Editing a minibinder against SdhE

A tryptophan sits on a helix of the FAD assembly factor SdhE from Burkholderiales, flanked by arginines and followed closely by a glycine-containing loop. This patch is the target of an 85-residue minibinder. All structures and binding outcomes here are computed estimates, and none has been measured.

The target sequence is: MAADDQLLDERERSVIRWRCRRGLVENDLFIEQFFARHGQALTHGQAQALALLMDLSDNDLLDLLLRRKEPSGVQDTAAVRQLLELIRRPAPSPLG

The starting binder is: SRRVERGLREIVRIMRRGRKKEAVEAFKRLFRENFSEKLRKASEDDFREVAEKIDRMMKNNKASEEELVRYLLDGLNYLIAVANQ

The tryptophan, target W18, is surrounded by V50 and K53 from the binder's third helix and Y71 and Y78 from its fourth. The target loop runs from R21 to L24. Every edit is to the binder, and each mutant is made from and compared with the incumbent, the best design so far.

The first mutant is M57S/N60R, in helix 3, where M57 rests on target G23 and N60 hydrogen-bonds to that glycine's backbone. It is predicted to bind more tightly and becomes the incumbent. Both new residues only graze the target, but binder N61 now meets target V25. The pair may let this region settle against the target, though neither edit can be credited alone.

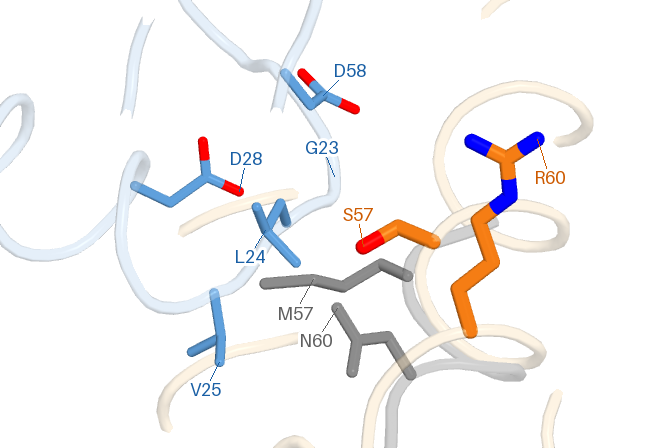
M57S/N60R near target G23, V25 and D58, with old side chains gray, new ones orange and target residues blue. Each close-up shows one of several predicted models, with close polar atoms joined by dashes; some don't hold up in repeat predictions, and the text doesn't count them.

D74M/N77Q changes helix 4. D74 lies against target R17 and W18 and forms salt bridges with R17 and R21, while N77 brushes target S14. By the model, this mutant is far less likely to bind. No reliable arrangement of the complex emerges, probably because methionine cannot balance the arginines' charge, although N77Q may contribute.

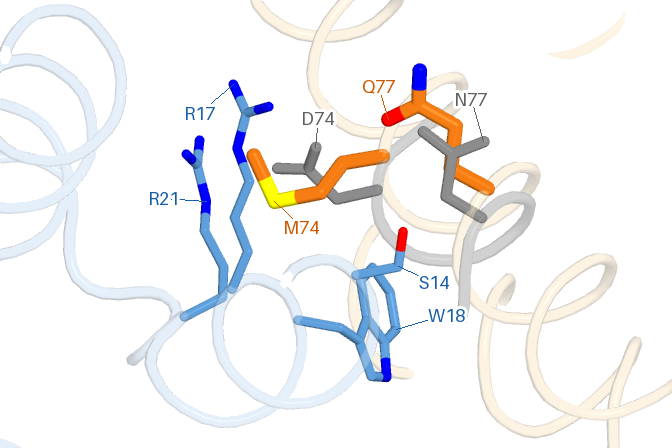
D74M/N77Q with target S14, R17, W18 and R21.

Y71E/A81W replaces a ring lying on target W18 and R21 and an alanine touching target R11. The predicted effect is strongly negative, and the binder cannot be placed with confidence. Lost aromatic packing or crowding near R11 could be responsible.

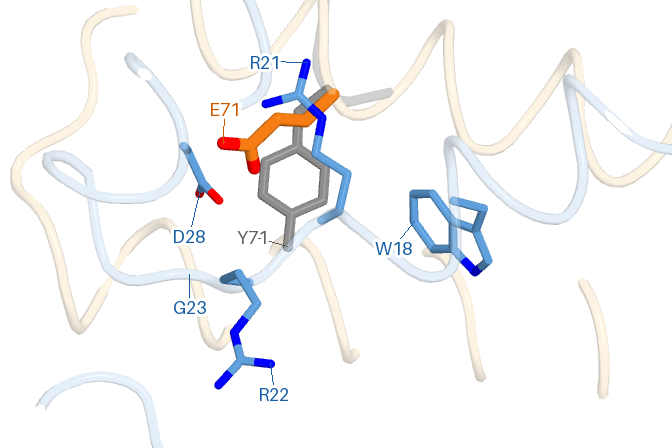
Y71E, laid onto the earlier design's pose, near target W18, R21 and D28.

E67M/Y71F edits the same tyrosine along with E67, which has no lasting target contact. The pair is predicted to stabilize the complex and is carried forward. F71 keeps the ring's contacts, and M67 reaches target V25 and L29. Binder R56 gains bonds to target D58 and the R22 backbone, and binder R60 meets target L24, while N61 leaves target V25. Methionine plausibly suits this nonpolar patch better than a glutamate that began near target E32, but the edits are not separated.

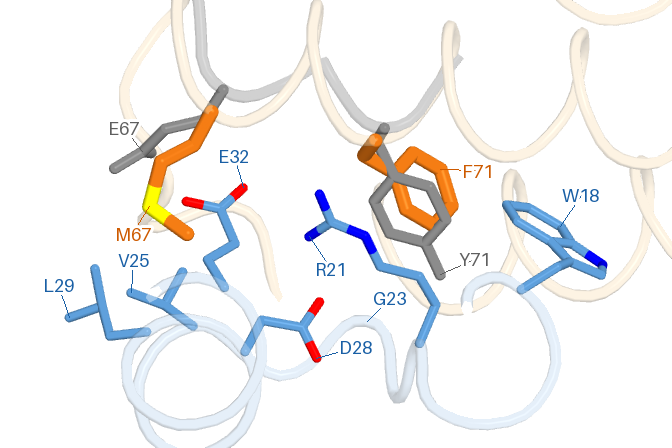
E67M/Y71F with target W18, R21, V25 and L29.

R56Y/Y78H alters that newly engaged arginine and the tyrosine covering target V15 and W18. The mutant is inferior by the score. Y56 lies along target R22 and G23 and hydrogen-bonds to D58, whereas H78 keeps W18 but loses V15. The smaller, more polar ring at 78 may be the cost.

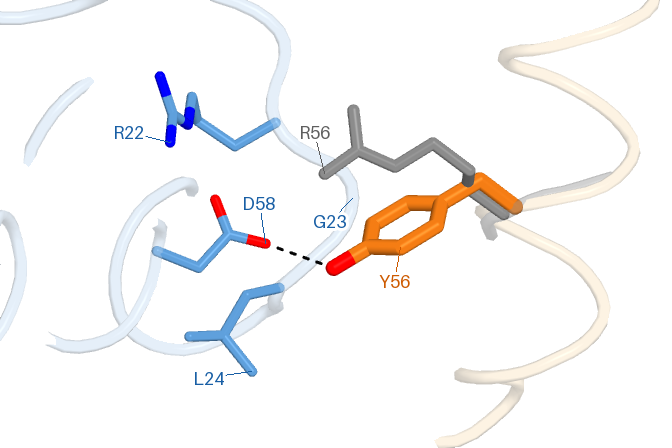
R56Y beside target R22, G23 and D58.

K62W/Y78I changes Y78 again, together with a loop lysine that pairs with target E26. Predicted binding is much weaker, with no dependable docked structure. Tryptophan cannot supply the salt bridge, and isoleucine may not span target V15 and W18; either could matter.

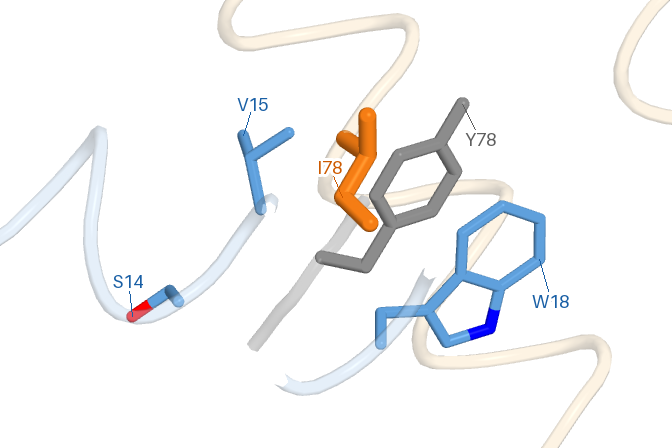
Y78I with target S14, V15 and W18.

Y78P edits the tyrosine over target V15 and W18 on its own. It is predicted to destabilize the complex severely, and the binder's placement becomes uncertain. Proline removes both the ring and a backbone hydrogen-bond donor, so helix 4 itself may suffer.

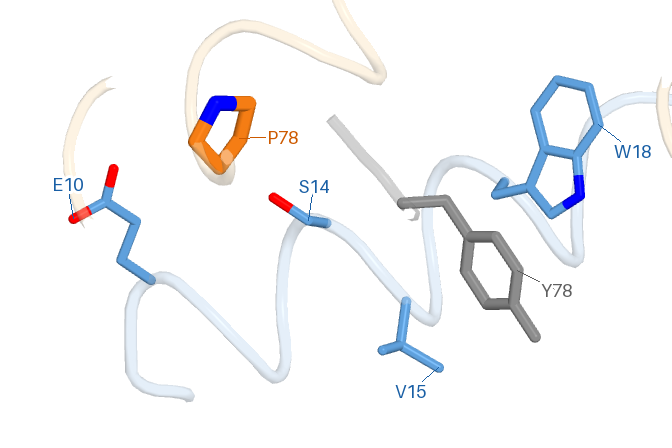
Y78P, laid onto the earlier design's pose, near target V15 and W18.

F35L falls in helix 2, where the phenylalanine makes no regular contact with the target. The mutant is far inferior by the score. Leucine makes none either, and binder R56 loses its salt bridge to target D58. The contacts hardly explain so large a drop; the binder's own packing may be disturbed.

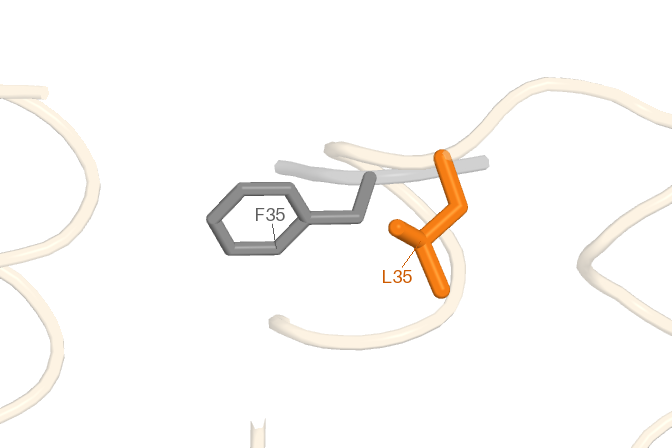
F35L, with no target residue close enough to draw.

In R56W/S57T, the outgoing arginine bonds to target D58 and the R22 backbone, close to R22's positive charge, and the serine skims target G23. Predicted binding is essentially unchanged, so the incumbent stays. W56 finds no steady partner, T57 still skims G23, and binder R60 leaves target L24. The lost contacts seem dispensable, perhaps because charge repulsion goes with them.

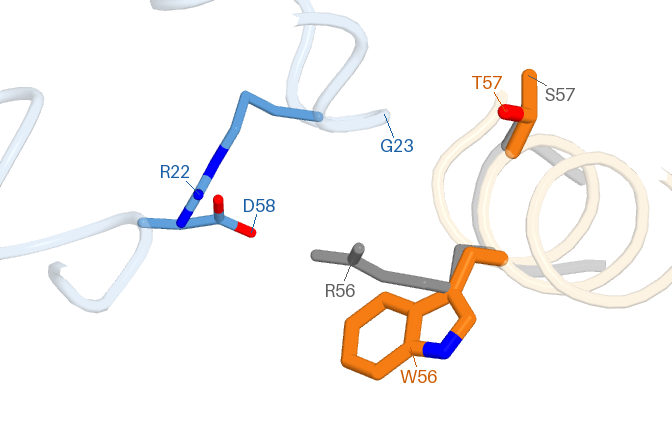
R56W/S57T near target R22, G23 and D58.

S57E changes only that serine at the edge of target G23. The predicted effect is negative. E57 lands near target D28, and although binder R56 gains contact with G23, its salt bridge and R60's contact with target L24 disappear. Repulsion between the carboxylates is the likeliest cause.

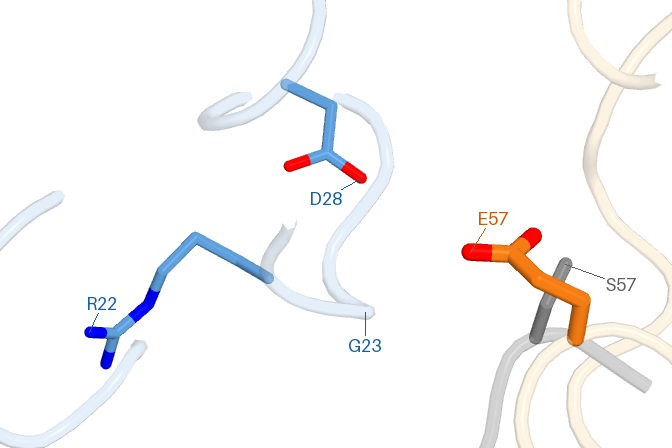
S57E with target R22, G23 and D28.

G75A/A81V enlarges a glycine that scarcely reaches target W18 and the alanine on target R11. The mutant is predicted to bind more weakly. Yet A75 now touches W18, V81 engages R11 and S14, and binder S57 and A63 gain contacts with target G23 and V25. Only binder D74's contact with W18 is lost. The contacts leave this unexplained, though added bulk may shift helix 4.

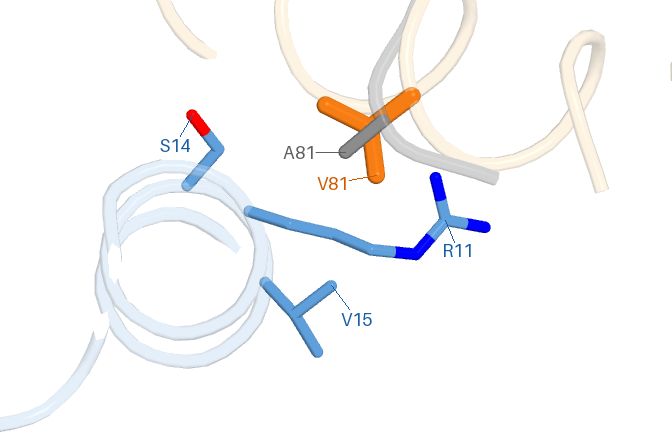
A81V beside target R11, S14 and V15.

K53Q/N77W replaces the asparagine near target S14 and a lysine that lies along target W18 while hydrogen-bonding to the W18 and R21 backbones. The model makes binding far less likely and gives no trustworthy pose. Glutamine may be too short for those bonds, though the bulky W77 could also interfere.

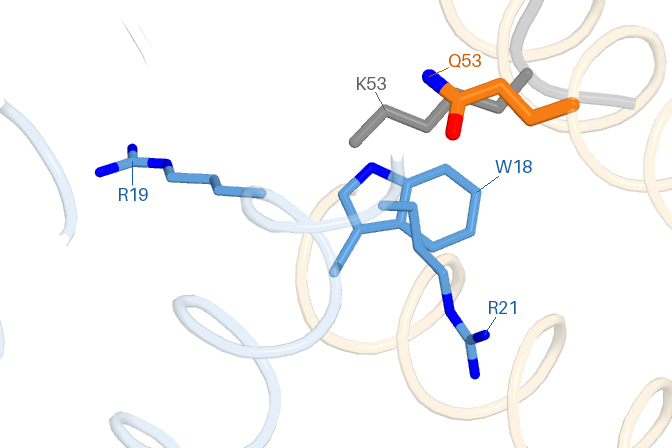
K53Q with target W18, R19 and R21.

K53V isolates that lysine and its hold on target W18 and R21. Binding is predicted to be much weaker. Valine still touches W18 but cannot make the hydrogen bonds, and binder R56 and R60 lose contacts too. Nonpolar contact alone appears insufficient here: the lysine's amino group probably anchors the carbonyls where the target helix ends.

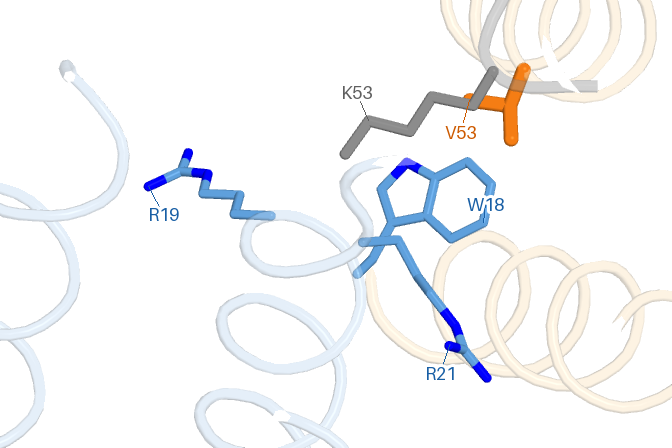
K53V with target W18, R19 and R21.

R70E/A81D edits an arginine paired with target E32 and the alanine against target R11. The predicted effect is strongly negative. E70 only brushes target R21 and E32, while D81 keeps R11 and hydrogen-bonds to target S14. Reversing the charge opposite E32 is a plausible cause, but D81 may share the blame.

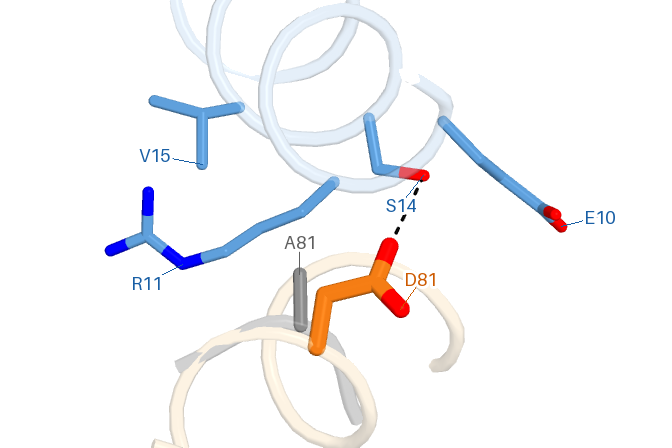
A81D near target E10, R11 and S14.

A51V enlarges a helix 3 alanine with no persistent target contact. This mutant is more likely to bind, by the model, and becomes the incumbent. V51 also stays off the target, but binder S57 now rests on target G23 and bonds to its backbone, while R60 takes over the target R22 backbone from R56, which also releases target D58. The effect looks indirect, perhaps through the seating of helix 3.

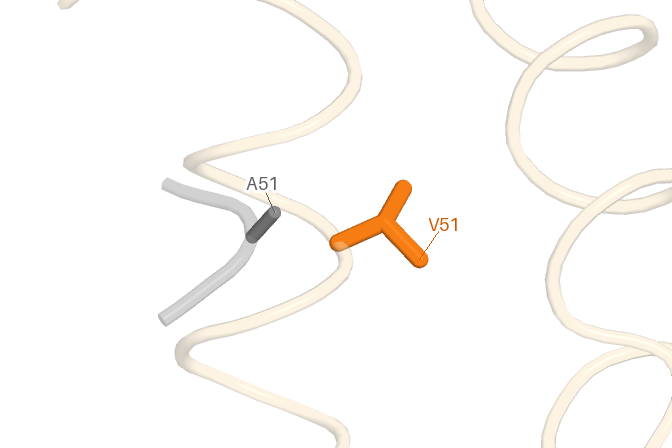
A51V, with no target residue close enough to draw.

K53Q/F71L changes two residues that lie against target W18 and R21; the lysine also bonds to their backbones, and the ring reaches target G23. The pair is predicted to destabilize the complex greatly, and no convincing bound geometry results. That fits the other K53 mutants, although losing the ring may add to the damage.

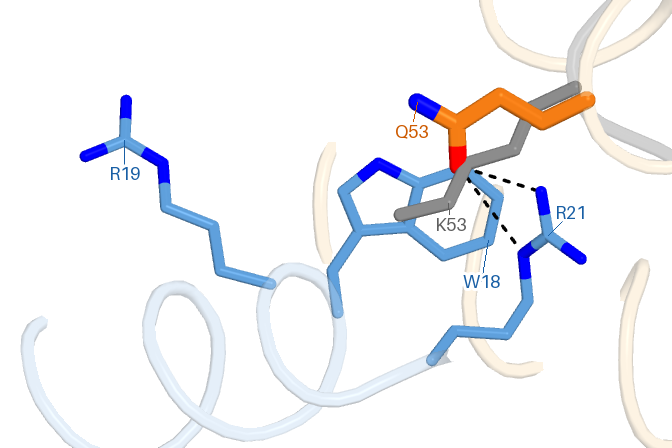
K53Q beside target W18, R19 and R21.

R60Q/A81D replaces an arginine bonded to target D58 and the R22 backbone, and an alanine that touches target R11 and hydrogen-bonds to it through its own backbone. The mutant is far inferior by the score. Q60 merely grazes target G23, and D81 again bonds to target S14 but sits near E10. Both the lost arginine bonds and acid repulsion could contribute.

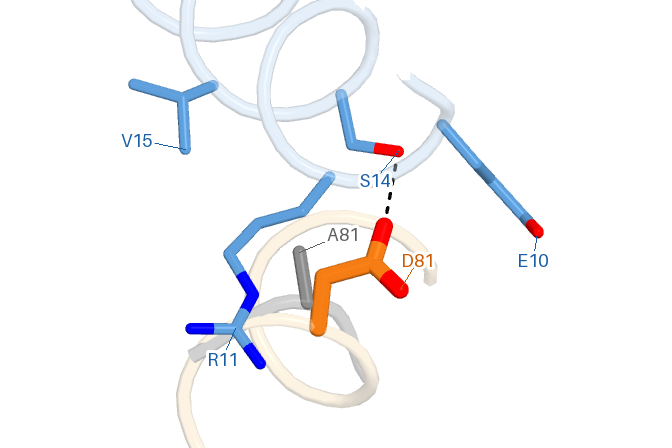
A81D with target E10, R11 and S14.

The best design overall carries A51V/M57S/N60R/E67M/Y71F. It is predicted to bind far more tightly than the start, with a confidently modelled interface.

Its sequence is: SRRVERGLREIVRIMRRGRKKEAVEAFKRLFRENFSEKLRKASEDDFREVVEKIDRSMKRNKASEEMLVRFLLDGLNYLIAVANQ

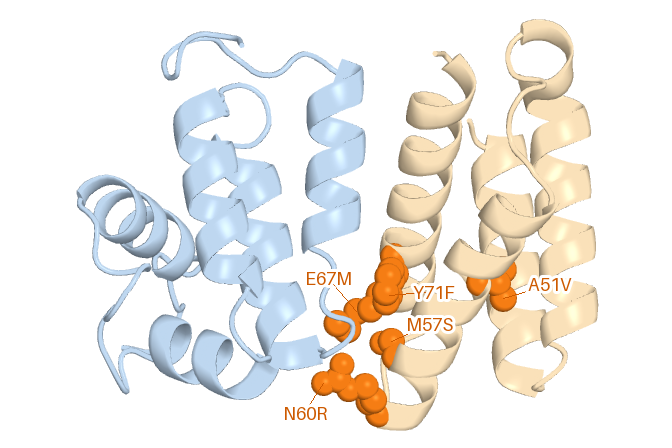
The final complex, with the target pale blue, the binder pale orange and side chains that differ from the start as orange spheres.

The predictions favor a binder that encloses target W18 with V50, a lysine at 53 long enough to reach the target backbone, and aromatic rings at 71 and 78. Around that center they favor matched charges: aspartate at 74 for target R17 and R21, arginine at 70 for target E32, and arginine at 60 for target D58. Methionine at 67 appears to suit target V25 and L29, while a small polar residue at 57 and asparagine at 61 follow the backbone of the target loop.

Away from the interface, the predictions prefer phenylalanine at binder position 35 and valine at 51. They argue against shortening K53, an acid at 57 and proline at 78. Alanine remains the safest choice at 81, though its replacements all come paired with other edits, and extra contacts there are no guarantee of tighter predicted binding.